Substitutions in a minibinder against a HigA-family antidote protein

Target, a bacterial addiction module antidote protein of the HigA family: MKKKLLNVHPGELLREEFLTPLGITAYRLAKGARLPHQRVNEILKERRGITAETDLHLCAYLGLEPGYWLRAQLAYDLREAINTIGPKVKASIKPLQAA

Starting binder, 93 residues: SNMSYFSAFEIILFGQLRKQLYQFSEEAARFWEEVHAELMRALEEDDEEGIKRAFSKIADFFREKGLPLSRDQIAFLRKYAGPGVRESDYPIL

A model of the two together, with the target as the first chain:
Amino acid sequence: MKKKLLNVHPGELLREEFLTPLGITAYRLAKGARLPHQRVNEILKERRGITAETDLHLCAYLGLEPGYWLRAQLAYDLREAINTIGPKVKASIKPLQAA
Amino acid sequence: SNMSYFSAFEIILFGQLRKQLYQFSEEAARFWEEVHAELMRALEEDDEEGIKRAFSKIADFFREKGLPLSRDQIAFLRKYAGPGVRESDYPIL
Repeated sequence: MKKKLLNVHPGELLREEFLTPLGITAYRLAKGARLPHQRVNEILKERRGITAETDLHLCAYLGLEPGYWLRAQLAYDLREAINTIGPKVKASIKPLQAA
Repeated sequence: SNMSYFSAFEIILFGQLRKQLYQFSEEAARFWEEVHAELMRALEEDDEEGIKRAFSKIADFFREKGLPLSRDQIAFLRKYAGPGVRESDYPIL
């Protein structure tokens, strides 16, 4: 599908761009970020999204500004919606007319 | 340093590039692994020229293979690789 922008789950970004390059296991991440191990595993398996609370824990551990993972989650959710219901929503709703 | 050098928006674009290369071919996946390792070393060493080289290699690979990019992805590559990265060089997503 050469013409379609691919969607990237925040768990994929966390795993592939932070954990793997830094040599950090899921266990070490969960312990260091003070998160339940199962929650971390589900995020890394791309079966769970990142909430604001989880974002704060991950950002504190990884040295990122608060909201880093929330923005990744937002981008994922929006792209998913665009790819599934976006065309129908746009086709069925007339834009507000400027005054 | 590490990937925290990049903003959240940039890391999303970076993840999209990785995913596209992994879906394209085994050659592209191996290319990504090599250039990603080069980028990680450059970040650890605060090597700005190494960062530029890594991004230039990514931009060149997409161009040489005719792989499409979004305008945001092109701007991201240009920011780090330099003005030689042009929208006219790629099919646009």

The site combined a hydrophobic surface (target Leu13, Phe18, Tyr68 and Ala72), an acidic stretch of helix (Glu12, Glu16 and Glu17) and an N-terminal loop (Leu5, Leu6 and Val8). The binder met it mainly through its first helix. Structures and outcomes alike came from computational prediction, and none was measured experimentally. Each round made substitutions in the best binder so far, called the template, and was compared with it.

Round 1 made Ala8Phe in the first helix, where alanine rested against target Tyr68. Predicted binding was far weaker. The phenylalanine lay against target Arg71 and Ala72 instead, and the backbone hydrogen bond from binder Phe6 to target Tyr68 disappeared, suggesting that the ring prevented a close approach.

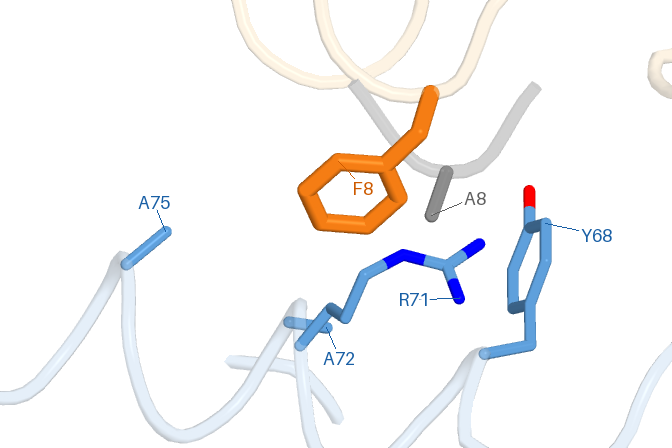
Ala8Phe beside target Tyr68, Arg71 and Ala72, with the old side chain gray, the new one orange and target residues blue. These views use one predicted model apiece and draw its polar contacts as dashes; the discussion ignores those that don't recur across predictions.

Round 2 replaced the same alanine with a polar residue, Ala8Asn. The variant ranked far worse. Asparagine touched target Tyr68 and hydrogen-bonded to its backbone, but binder Phe6 again lost its bond. Even a modest increase in size appeared to disturb the fit.

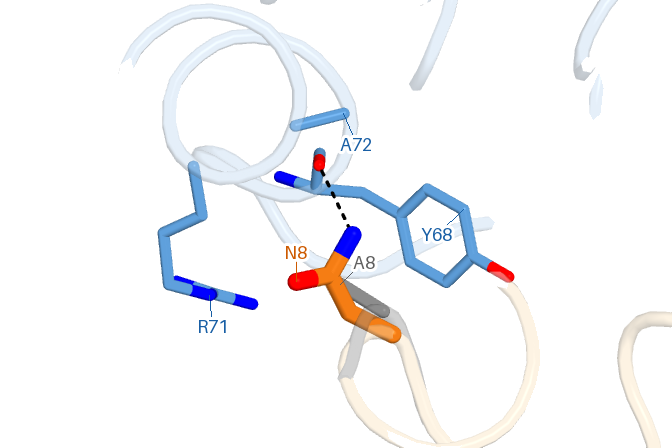
Ala8Asn beside target Tyr68, Arg71 and Ala72.

Round 3 combined Ala8Met, Gly15Tyr and Gln16Arg. Further along the helix from Ala8, Gly15 had grazed target Val8 and Leu13, and Gln16 had contacted Leu5 and Val8. The modelled interaction got weaker. The binder shifted, with the tyrosine hydrogen-bonding to target Glu17 and the arginine close to target Arg79, while Phe6 lost its bond. Crowding or charge repulsion could have been responsible.

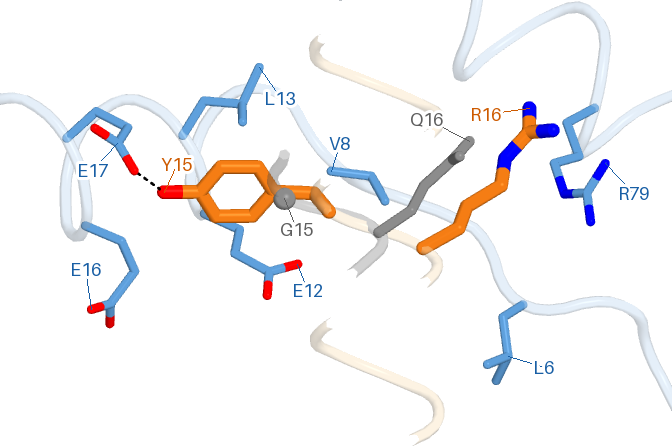
Gly15Tyr and Gln16Arg with target Val8, Leu13, Glu17 and Arg79.

Round 4 tested Gln23Asn, shortening a side chain that lay against target Leu6. Predicted binding was essentially unchanged, and the template was retained. Asparagine hardly reached the leucine, so this contact probably contributed little.

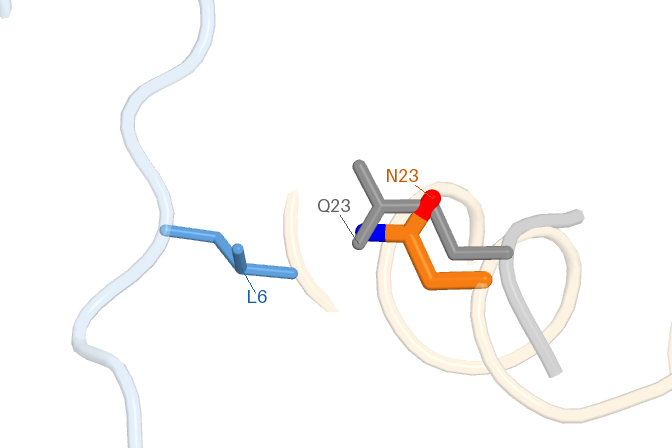
Gln23Asn near target Leu6.

Round 5 introduced Ser4Trp, Ala8Met and Trp32Asn. Ala8 had rested on target Tyr68, whereas Ser4 had only brushed Phe18 and Leu64, and Trp32 had brushed Glu17. The design scored far below the template. The new tryptophan reached target Phe18, Leu22, Leu62 and Leu64, but binder Phe6 lost its hydrogen bond, as with every replacement of Ala8. That made methionine a plausible cause, although the effects were not separated.

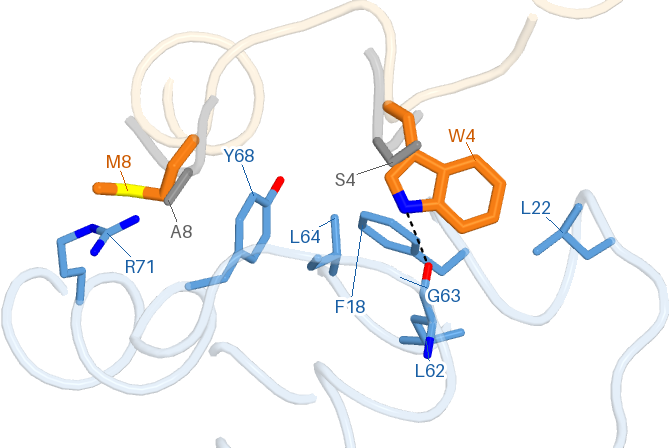
Ser4Trp and Ala8Met with target Phe18, Leu22, Leu62, Leu64 and Tyr68.

Round 6 changed that lightly engaged loop serine alone, with Ser4Asp. Predicted binding was much weaker. Aspartate likewise only skimmed the target, so the contacts did not explain the result. A charge beside hydrophobic target Phe18 and Leu64 may have been costly.

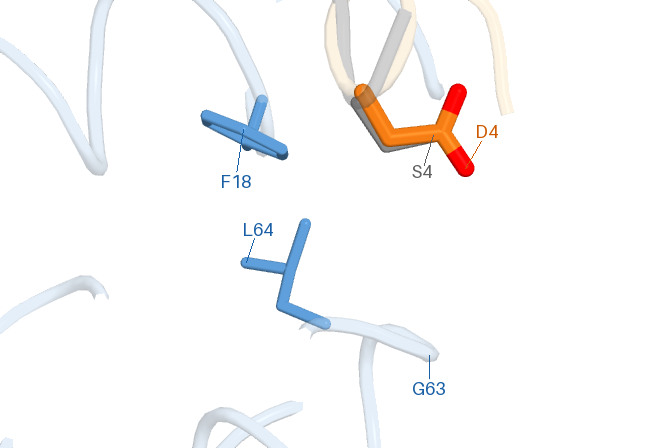
Ser4Asp near target Phe18, Gly63 and Leu64.

Round 7 made Phe6Gln, Arg18Val and Lys19Phe. Phe6 had supplied the backbone bond to target Tyr68, Arg18 salt bridges to Glu12 and Glu16, and Lys19 a bridge to Glu12 and a contact with Leu6. The variant ranked far worse and could not be placed reliably on the target. Removing two positive charges opposite the acidic helix was a likely contributor.

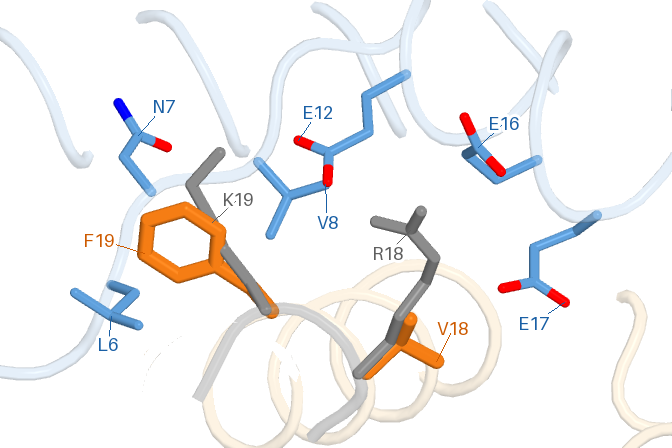
Arg18Val and Lys19Phe overlaid on the template's pose, near target Leu6, Glu12 and Glu16.

Round 8 brought together Ile12Val, Lys19Ile and Met40Leu. The original residues had met target Ala72, the pair Leu6 and Glu12, and Pro21, respectively. This design scored far below the template, and its position on the target was uncertain. As in the preceding round, Lys19 had become hydrophobic, hinting that its charge mattered.

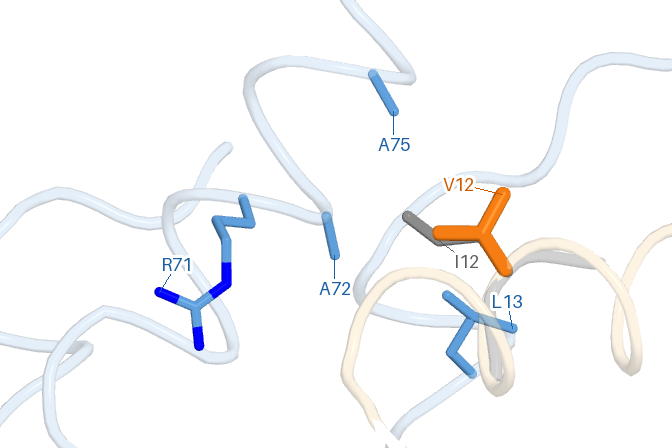
Ile12Val overlaid on the template's pose, near target Leu13, Ala72 and Ala75.

Round 9 tested Phe6Tyr, at the loop residue whose backbone bonded to target Tyr68. The modelled interaction got weaker. The bond persisted, and the contacts offered no reason why an added hydroxyl should matter.

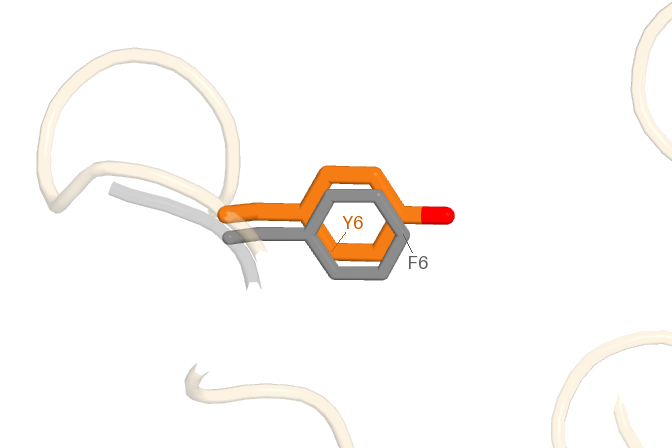
Phe6Tyr, with no target residue close enough to be drawn.

Round 10 made Ile11Leu in the first helix, where isoleucine touched target Leu13 and Phe18. Predicted binding was stronger, and the variant became the template. Leucine kept both contacts and added target Glu17, Tyr68 and Trp69, although binder Gln16 left target Leu5. Branching further from the backbone apparently let the same volume fit this surface better.

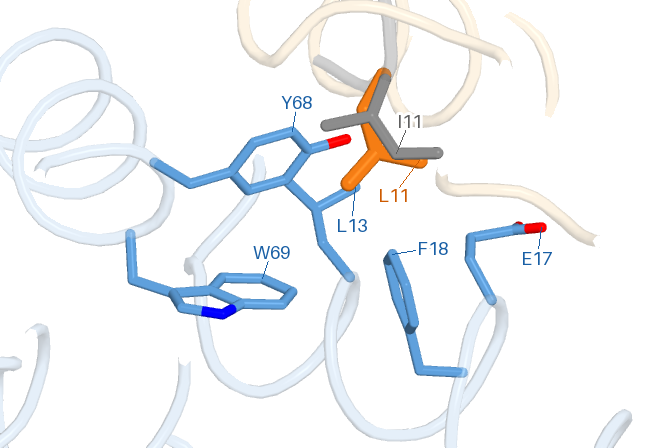
Ile11Leu among target Leu13, Glu17, Phe18, Tyr68 and Trp69.

Round 11 introduced Gly15Leu, where glycine had made slight contact with target Val8 and Leu13. The design ranked far worse. Leucine engaged both, along with target Glu12 and Glu17, but binder Leu11 lost target Glu17 and Tyr68, and binder Met3 lost target Phe18. The added side chain probably acted as a wedge, as tyrosine may have done earlier.

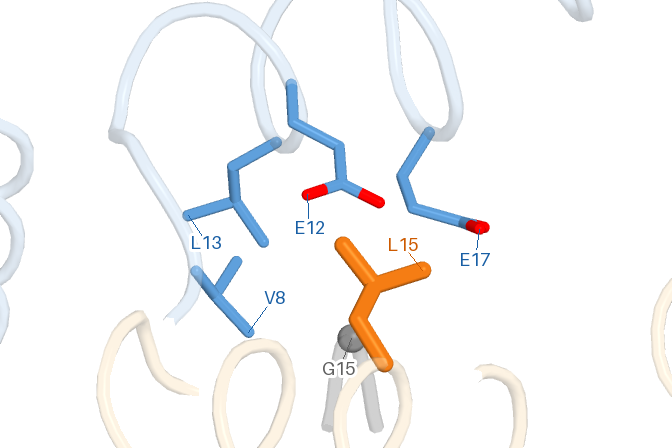
Gly15Leu with target Val8, Glu12, Leu13 and Glu17.

Round 12 combined Phe14Asn, His36Tyr and Met40Arg. Phe14 had lain against target Glu17; in the second helix, His36 had hydrogen-bonded to that glutamate and Met40 had touched target Pro21. The modelled interaction got far weaker. Tyrosine and arginine preserved their predecessors' contacts, but asparagine scarcely reached Glu17, and binder Leu11, Gln16 and Arg18 each lost some packing. The missing ring may have supported its neighbours.

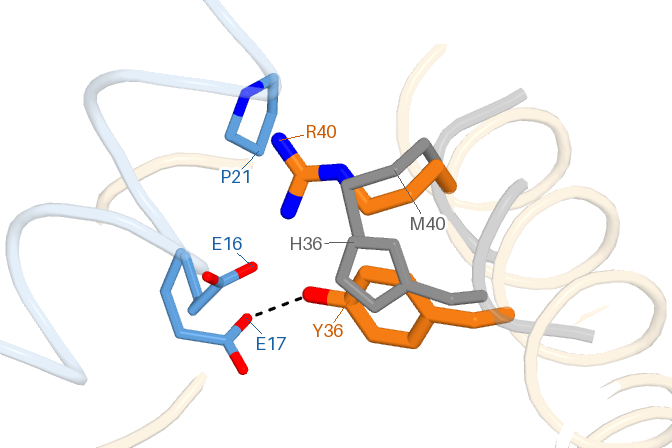
His36Tyr and Met40Arg near target Glu16, Glu17 and Pro21.

Round 13 made Ile12Val, Gln23His and Pro68Ala, at residues touching target Ala72, Leu6 and Lys3, respectively. The variant scored above the template, and all three substitutions were carried forward. Valine contacted target Ala72 and Ala75, histidine stayed on Leu6, and alanine made no lasting contact. Binder Lys19 gained a hydrogen bond to the backbone of target Asn7. The helix may have settled more snugly, but no single substitution could be credited.

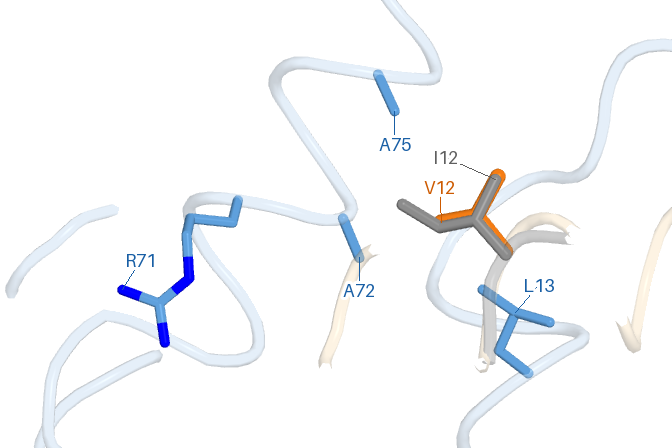
Ile12Val beside target Leu13, Arg71, Ala72 and Ala75.

Round 14 tested Met3Val, Leu11Tyr and Val12Gly. Met3 had covered target Glu17 and Phe18, Leu11 the surface around Leu13, and Val12 Ala72 and Ala75. Predicted binding was far weaker. The binder moved, positions 3 and 12 lost those partners, and tyrosine kept only target Leu13 and Glu17. Lost hydrophobic packing was the likely cause.

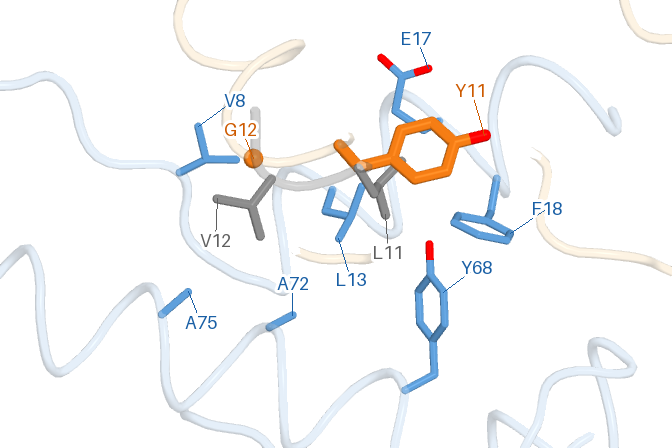
Leu11Tyr and Val12Gly with target Leu13, Glu17, Phe18, Tyr68 and Ala72.

Round 15 made Phe14Tyr, adding a hydroxyl to the ring against target Glu17. It ranked worse. The ring kept its contact, but binder His36 lost its hydrogen bond to that glutamate, perhaps because the hydroxyl disturbed their arrangement.

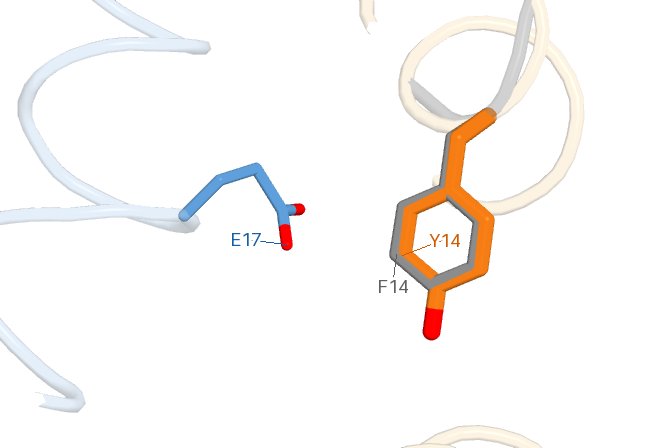
Phe14Tyr beside target Glu17.

Round 16 introduced Ser7Met, Gln16Phe and Leu93Val. Ser7 had grazed target Tyr68, Gln16 had touched Val8, and Leu93 had rested on Lys3 and Leu5. The design scored far below the template, with no dependable arrangement of the complex. Added bulk at position 7 or 16 might have obstructed the fit, but the cause remained unresolved.

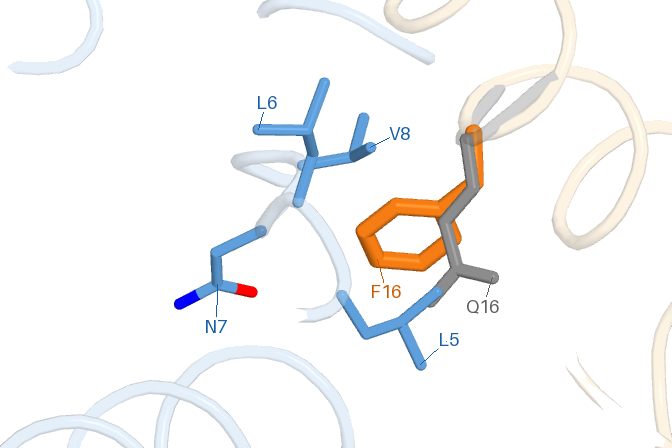
Gln16Phe overlaid on the template's pose, near target Leu5, Leu6, Asn7 and Val8.

Round 17 returned to the residue bonded through its backbone to target Tyr68, with Phe6Trp. The modelled interaction got much weaker. The bond survived, while binder Met3 lost contact with target Glu17. Together with the tyrosine result, this suggested that larger rings unsettled the binder's loop.

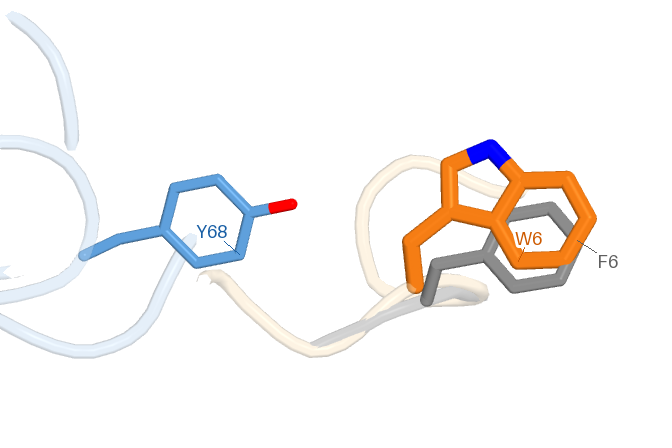
Phe6Trp near target Tyr68.

Round 18 combined Ser4Gly, Met40Leu and Glu44Arg. Ser4 had brushed target Phe18 and Leu64, Met40 had touched Pro21, and Glu44 had no consistent target partner. Predicted binding was stronger, and all three substitutions were kept. Glycine made only glancing contacts, leucine stayed on target Pro21, arginine found no steady partner, and binder Leu11 lost target Phe18. These contacts did not explain the gain; loop flexibility or a more favourable charge may have contributed.

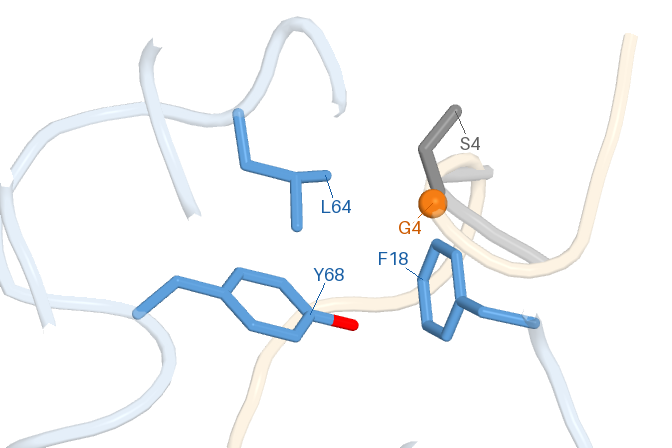
Ser4Gly near target Phe18, Leu64 and Tyr68.

The best design carried Ser4Gly, Ile11Leu, Ile12Val, Gln23His, Met40Leu, Glu44Arg and Pro68Ala. It ranked far better than the starting binder, and its interface was predicted with confidence. Because it accommodated two of the substitutions from round 8, the third, Lys19Ile, was the likeliest cause of that setback, although the backgrounds differed.

Final binder: SNMGYFSAFELVLFGQLRKQLYHFSEEAARFWEEVHAELLRALREDDEEGIKRAFSKIADFFREKGLALSRDQIAFLRKYAGPGVRESDYPIL

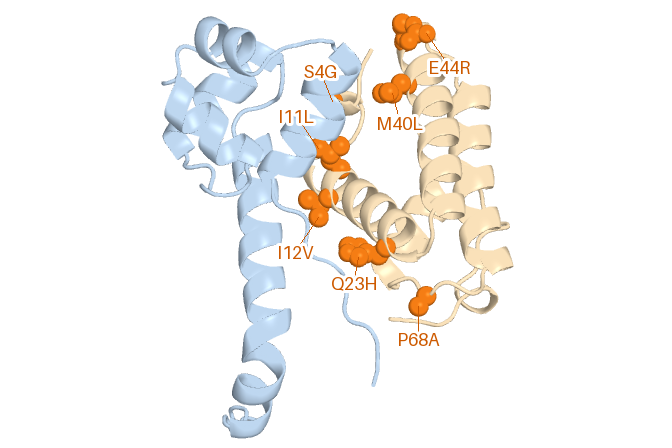
The final complex, with the target pale blue, the binder pale orange and side chains that differ from the start as orange spheres.

Overall, the predictions favored a closely fitting first helix with compact hydrophobic side chains: binder Ala8 against target Tyr68, Leu11 against target Leu13, Tyr68 and Trp69, and Val12 against target Ala72 and Ala75, with glycine at position 15. They favored positive charges at binder positions 18 and 19, facing target Glu12 and Glu16, and a phenylalanine at 14 and a hydrogen-bonding side chain at 36, facing target Glu17. At the edges, the preferred binder kept Phe6, with its backbone bond to target Tyr68, and hydrophobic residues at 3, 40 and 93. Changes expected to hurt included enlarging positions 8 or 15, placing aspartate at 4, substituting larger rings at 6 or 14, and probably removing the salt bridges. Extra contacts from bulky side chains repeatedly came at the expense of existing ones.